Designing a minibinder against a (2Fe-2S) ferredoxin domain

The target is a (2Fe-2S) ferredoxin domain-containing protein from Actinomycetota, possibly just one domain of it.

Target sequence: MASKLQKRVSKARLDTMQRHVLVCVDGDCGGKTVAKALRKAVASQGLRATVSVAKVDCLDVCTKGTIAVVYPEGTWYAGLDEKAVERLVTQHLRDGRVVEDLVFHRNPLEARCFVDRLDQTG

Starting minibinder sequence: GKKYSPKEMAKAAVEALKKALKKNLTLEELKKELKKDFDNVVVGINDESDKKIKQHSIMASDKDKKYVVVLHILRDGDAIEAALLPYQKDPKDD

All structures and binding outcomes here are computed predictions, not measurements.

The first round tries D50Y, which is predicted to destabilize the complex. The binder's Asp50 sits in a loop and only grazes the target's Lys11. With tyrosine there, no reliable binding pose emerges. Losing a negative charge near a lysine may matter, but so faint a contact is a thin explanation.

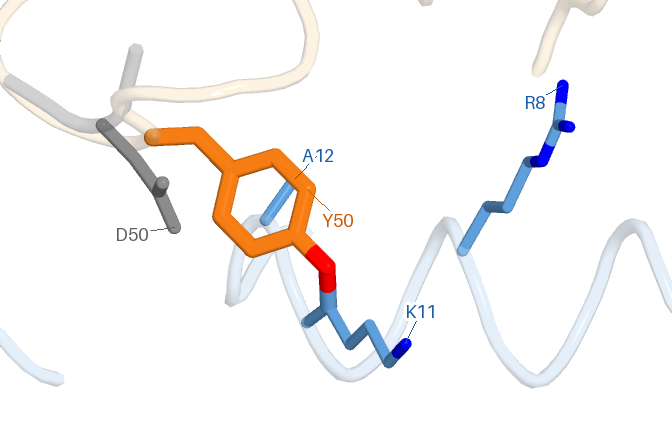
D50Y near the target's Arg8, Lys11 and Ala12, with the old side chain in gray, the new one in orange and target residues in blue. Throughout, dashed lines are the polar contacts of just the one model drawn; some don't hold up in repeat predictions, and the text doesn't count them.

Next comes G44F, which scores far below the starting design. Gly44, in the binder's first strand, lightly brushes the target's Lys55 and Val56, and its neighbors on both sides form backbone hydrogen bonds to the target. The variant has no dependable pose, perhaps because strands paired this closely leave no room for a ring.

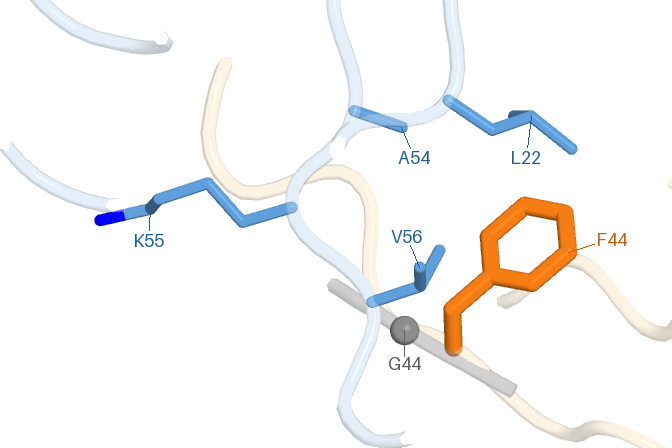
G44F beside the target's Leu22, Ala54, Lys55 and Val56.

Q88P is predicted to be very harmful. The binder's Gln88 follows the fourth strand and makes only glancing contact with the target's Leu109 and Glu110. Proline restricts the backbone and removes its amide hydrogen, either of which might explain why the placement becomes uncertain.

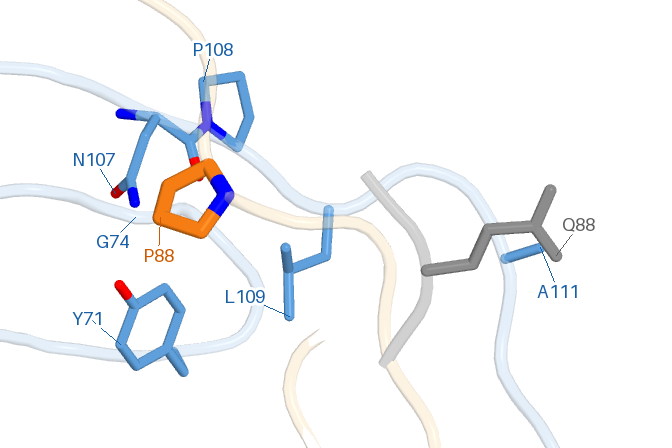
Q88P laid onto the earlier pose, near the target's Asn107, Pro108 and Leu109.

Round four combines V42E, V43E and D76S, and the predicted complex is strongly destabilized. In the binder, Val42 had packed against the target's Val56 and Leu59, Val43 had hydrogen-bonded through its backbone to the target's Asp57, and Asp76 had formed a salt bridge with the target's Arg8. No convincing pose remains. Acidic side chains beside a greasy patch and an aspartate look unfavorable, but the lost salt bridge could also contribute.

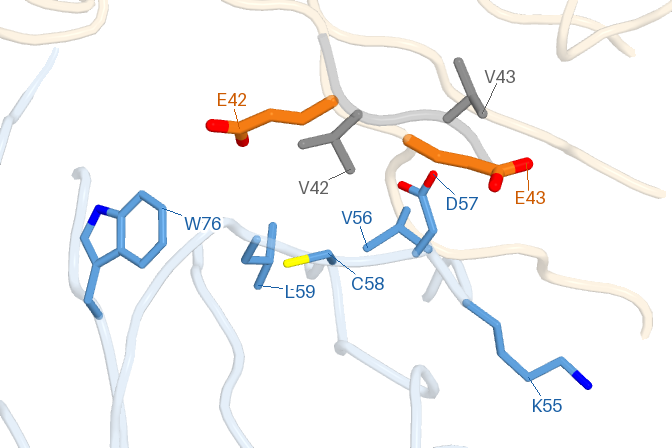
V42E and V43E laid onto the earlier pose, near the target's Val56, Asp57 and Leu59.

V42F, G44W and M59W together score far below the starting design. All three enlarge binder side chains, including Met59 in the second strand, which had nestled against the target's Leu22, Tyr71 and Trp76. The binder no longer docks with any certainty. Crowding is plausible, especially at position 44, though the blame cannot be divided.

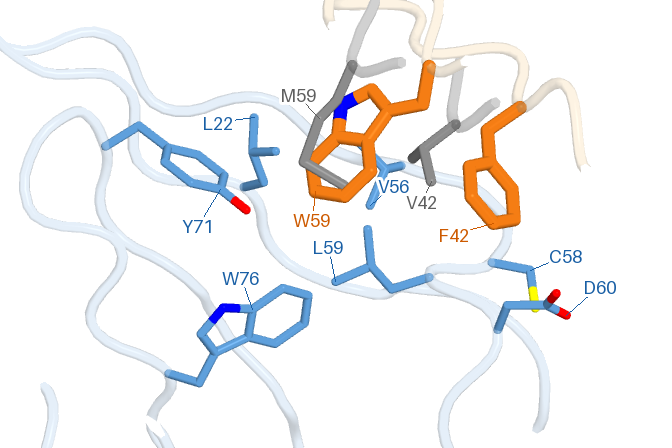
M59W and V42F among the target's Leu22, Val56, Leu59, Tyr71 and Trp76.

Round six tests Q88G, and it is predicted to be harmful. The binder gives up glutamine's light touch on the target's Leu109 and Glu110, and its pose is unresolved. Since both flexible glycine and rigid proline score below glutamine, this loop's shape may matter more than its sparse contacts suggest.

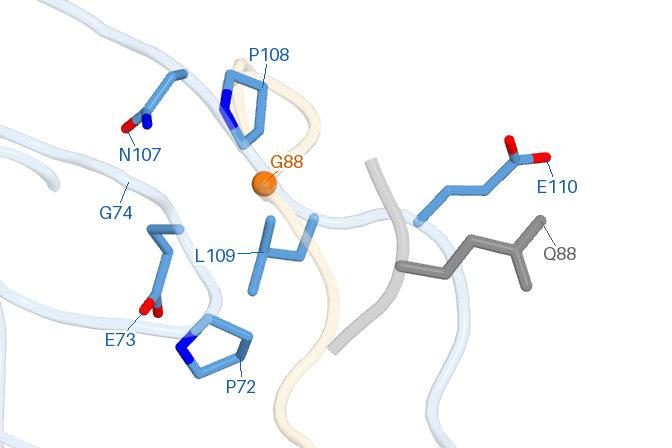
Q88G laid onto the earlier pose, near the target's Pro72, Leu109 and Glu110.

With G44M, the design scores far below the start. Methionine can bend in ways phenylalanine cannot, yet it too yields no credible pose. The likely reading is that the space beside the target's Lys55 and Val56 is too tight for a large side chain, flexible or not.

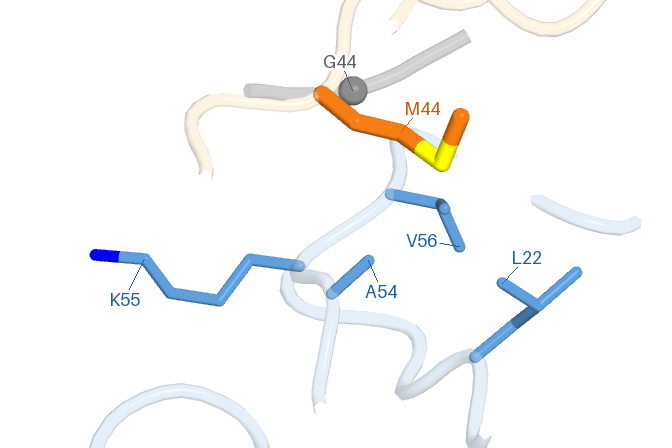
G44M beside the target's Leu22, Ala54, Lys55 and Val56.

E81P is predicted to destabilize the complex severely. Glu81, in the binder's fourth strand, had rested against the target's Leu5, and the variant cannot be placed reliably. Proline fits poorly within most strands, so the damage may extend to the binder's own sheet.

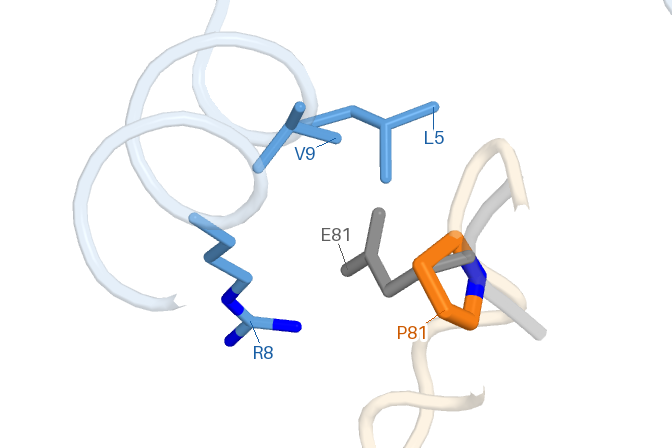
E81P near the target's Leu5, Arg8 and Val9.

A79F scores below the starting design. Ala79, also in the binder's fourth strand, has no persistent contact with the target, and phenylalanine leaves the pose in doubt. The contacts do not explain this result.

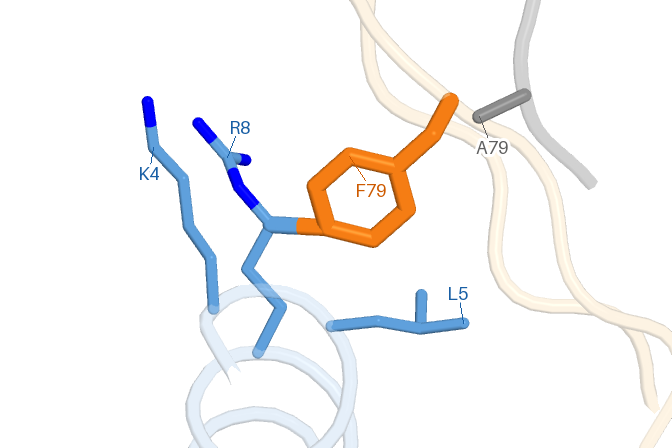
A79F near the target's Lys4, Leu5 and Arg8.

In round ten, L74T is predicted to be highly harmful. Leu74, in the binder's third strand, lies against the target's Arg8, Val9, Ala12 and Leu14. Threonine is shorter and more polar, so it probably cannot cover this largely nonpolar patch, and no trustworthy pose is found.

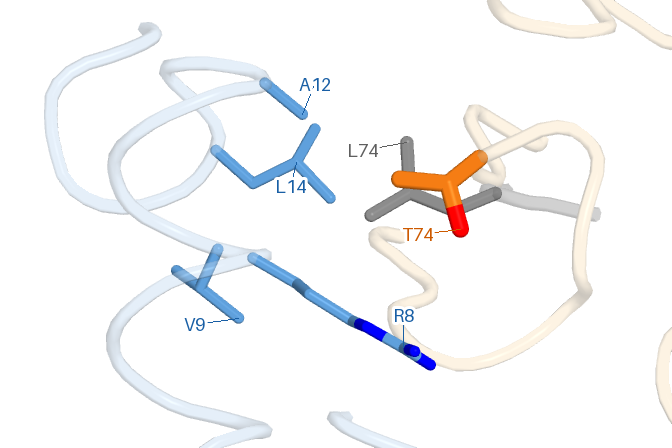
L74T facing the target's Arg8, Val9, Ala12 and Leu14.

Y87S is predicted to stabilize the complex greatly, and the variant becomes the current lead. In the binder's fourth strand, Tyr87 had packed on the target's Leu109, whereas Ser87 meets the target's Arg112 as the pose shifts. The binder's Pro6 and Gln55 now reach the target's Glu110 and Ala12, respectively, and its Lys65 forms a salt bridge with the target's Asp60. In exchange, the binder loses the Lys31 salt bridge and the Val43 backbone pairing with the target's Asp57, along with Val42's contact with the target's Leu59. Removing the bulky ring may let the whole binder settle into a better position.

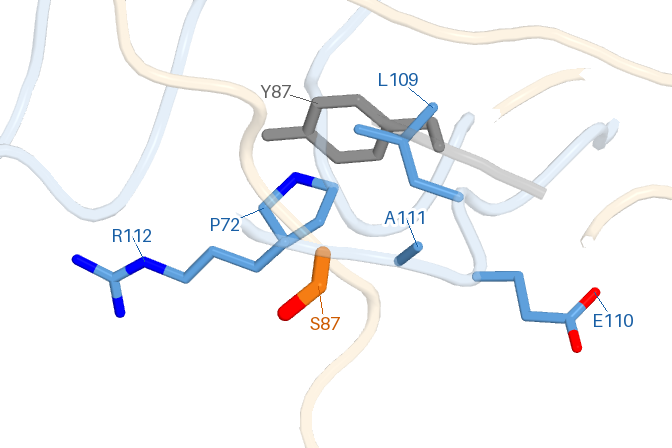
Y87S near the target's Leu109, Glu110 and Arg112, with the old binder laid onto the new pose.

Round twelve adds Q55M, V68L and Q88L, which together score far below the current lead. The binder's Gln55 had touched the target's Ala12, its Val68 the target's Tyr71, Asn107 and Leu109, and its Gln88 that same leucine. More hydrophobic side chains might seem to suit these partners, but no clear pose survives, and this round cannot separate their effects.

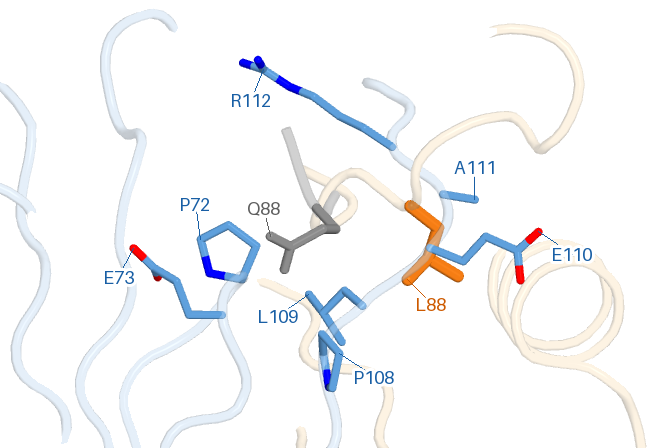
Q88L laid onto the earlier pose, near the target's Pro108, Leu109 and Glu110.

D47Y is predicted to be strongly destabilizing. From a binder loop, Asp47 forms salt bridges with the target's Arg39 and Lys55. Tyrosine offers bulk but no charge to this basic pair, a likely reason the docking becomes unreliable.

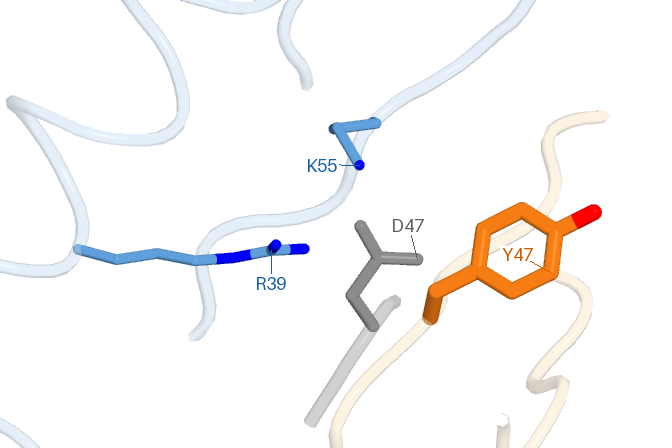
D47Y beside the target's Arg39 and Lys55.

Tried alone, Q55M scores far below the current lead. Met55, in the binder's second strand, still packs on the target's Ala12, but the pose moves. The binder regains its starting contacts from Lys31 to the target's Asp57 and from Val42 to the target's Leu59. It loses those from Lys65 to the target's Asp60 and from Pro86 to the target's His20. This looks like a partial reversal of the earlier shift, and it could account for much of the drop in round twelve.

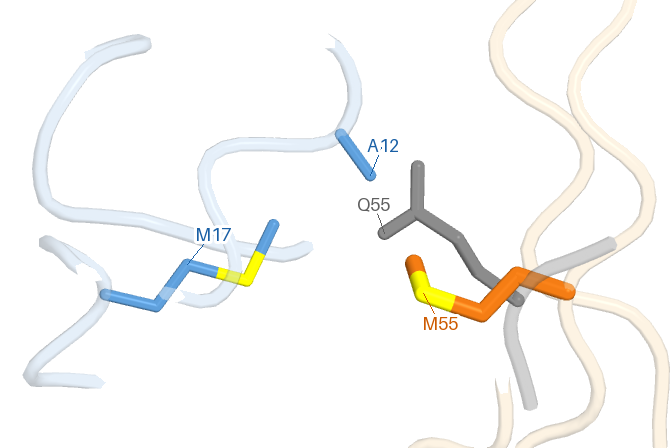
Q55M near the target's Ala12 and Met17.

V42A is predicted to be harmless but brings no clear gain, so it is not kept. The binder's Val42 had packed on the target's Val56, while alanine merely skims the target's Cys58 and Leu59. Elsewhere, the binder's Ser87 picks up the target's Phe114, and its Asp47 loses the salt bridge to the target's Lys55. In this pose, valine's packing appears dispensable.

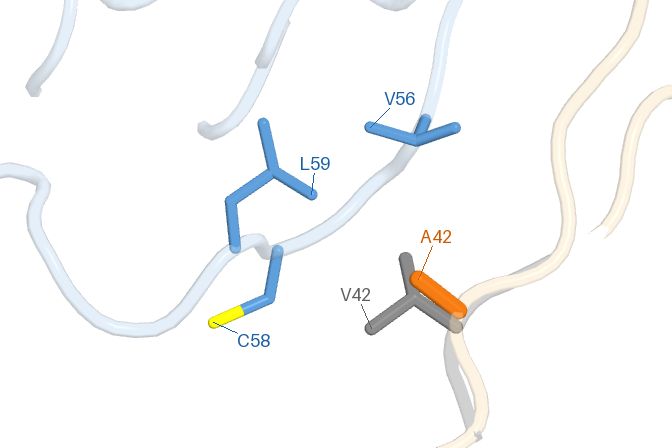
V42A near the target's Val56, Cys58 and Leu59.

Round sixteen tries V68Q, which scores below the current lead. Glutamine in the binder's third strand makes new hydrogen bonds to the target's Tyr71 and Asn107, but gives up valine's packing on Asn107 and Leu109. The binder's Tyr67 gains the target's Glu110, while its Lys65 leaves the target's Trp76. Hydrogen bonds must repay the cost of shedding water, and here they seem a poor trade for nonpolar packing.

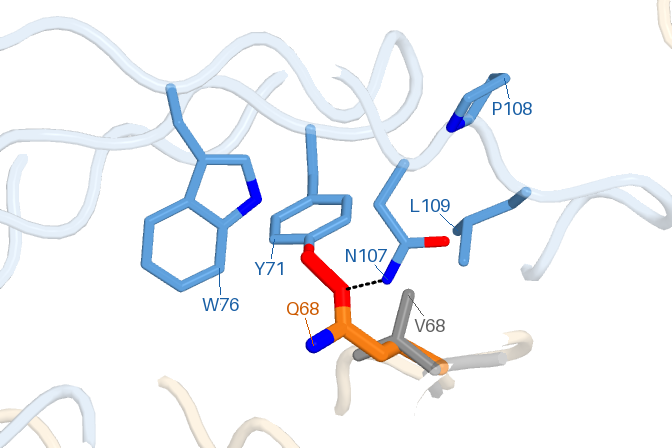
V68Q among the target's Tyr71, Asn107 and Leu109.

P86M is predicted to be helpful and is carried forward into the current lead. Like proline, Met86 packs on the target's His20 and Leu109. The binder's Leu21 and Lys66 gain backbone hydrogen bonds to the target's Arg117 and Asn107, respectively, and its Ala82 reaches the target's Phe114, although its Pro6 leaves the target's Glu110. Replacing proline may make the fourth strand more regular while keeping a nonpolar side chain in place.

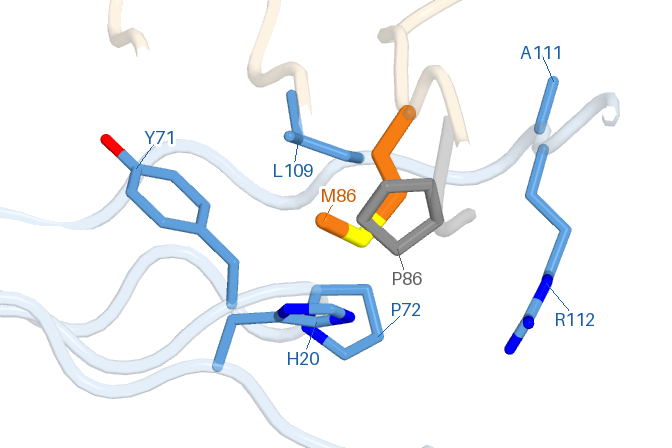
P86M among the target's His20, Tyr71 and Leu109.

I53E scores about level with the current lead and is set aside. Ile53, in the binder's second strand, had leaned on the target's Arg8, but glutamate finds no lasting partner despite its complementary charge. The binder's Leu74 and Leu84 gain contact with the target's Arg8 and Phe114, respectively, while the hydrogen bonds gained with P86M disappear. The changes seem to cancel out.

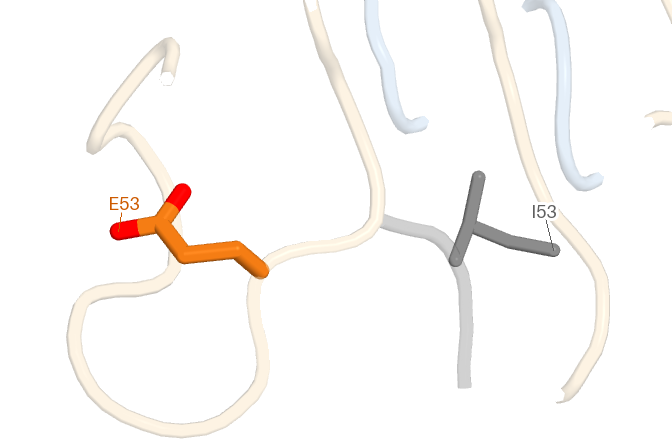
I53E with the old binder laid onto the new pose and no target residue close enough to draw.

Round nineteen combines N40H, D47E and A82Y, which are predicted to stabilize the complex and are all kept. The binder's His40 packs on the target's Asp60, where asparagine had no stable partner. Its Asp47 had only weak contact with the target's Arg39 and Val53 in the current lead, whereas the longer Glu47 forms salt bridges to the target's Arg39 and Lys55 and pairs its backbone with Val53. The binder's Tyr82 keeps alanine's contacts with the target's Phe114 and Asp116 and extends to Leu5, Val9 and Leu14. Some hydrogen bonds to the target's Asn107 and Arg117 are lost. Better charge pairing and fuller hydrophobic packing are both plausible contributors, but no substitution is tested alone.

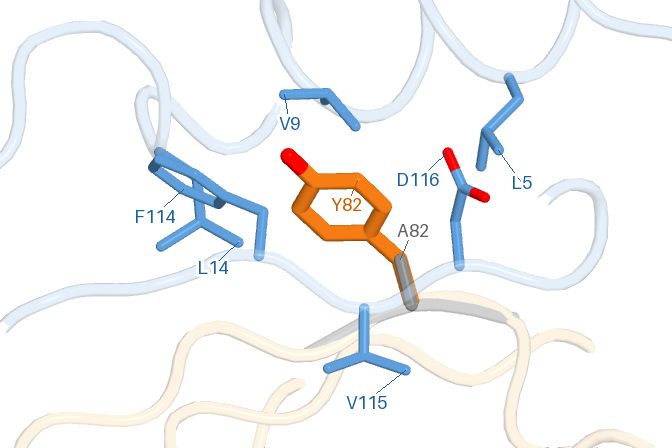
A82Y among the target's Leu5, Val9, Leu14 and Phe114.

The best design overall carries N40H, D47E, A82Y, P86M and Y87S. It scores far above the start, and its interface is predicted with confidence.

Final sequence: GKKYSPKEMAKAAVEALKKALKKNLTLEELKKELKKDFDHVVVGINEESDKKIKQHSIMASDKDKKYVVVLHILRDGDAIEYALLMSQKDPKDD

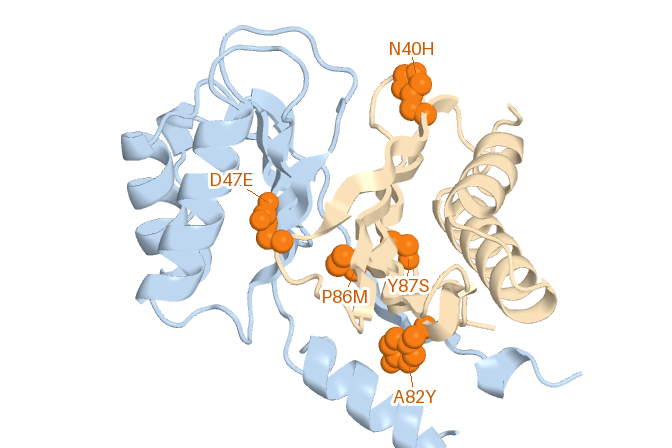
The whole final complex, with the target in pale blue, the binder in pale orange and side chains that differ from the start as orange spheres.

For this target, the predictions favor a binder that pairs backbones in two places: binder residues 45 and 47 with the target's Lys55 and Val53, and binder residues 83, 85 and 87 with the target's stretch from Glu110 to Val115. Along these strands they favor glycine at 44, methionine over proline at 86 and a small serine at 87, the substitution with the largest predicted gain.

Between and around those pairings, the modelled interface relies on nonpolar packing. The binder's Leu74 and Tyr82 cover the target's Val9 and Leu14, while its Met59, Val68, Val70 and Met86 gather around the target's Tyr71. An acidic residue at binder position 47 suits the target's Arg39 and Lys55, though support for Glu47, Tyr82 and His40 comes only as a group. Glutamine is preferred at binder positions 55 and 88, and positions 42 and 53 show some tolerance.

The predictions argue against bulk at binder position 44, aromatic rings at 47, 50 and 79, proline at 81 or 88, glycine at 88, methionine at 55, and polar replacements for Val68 or Leu74.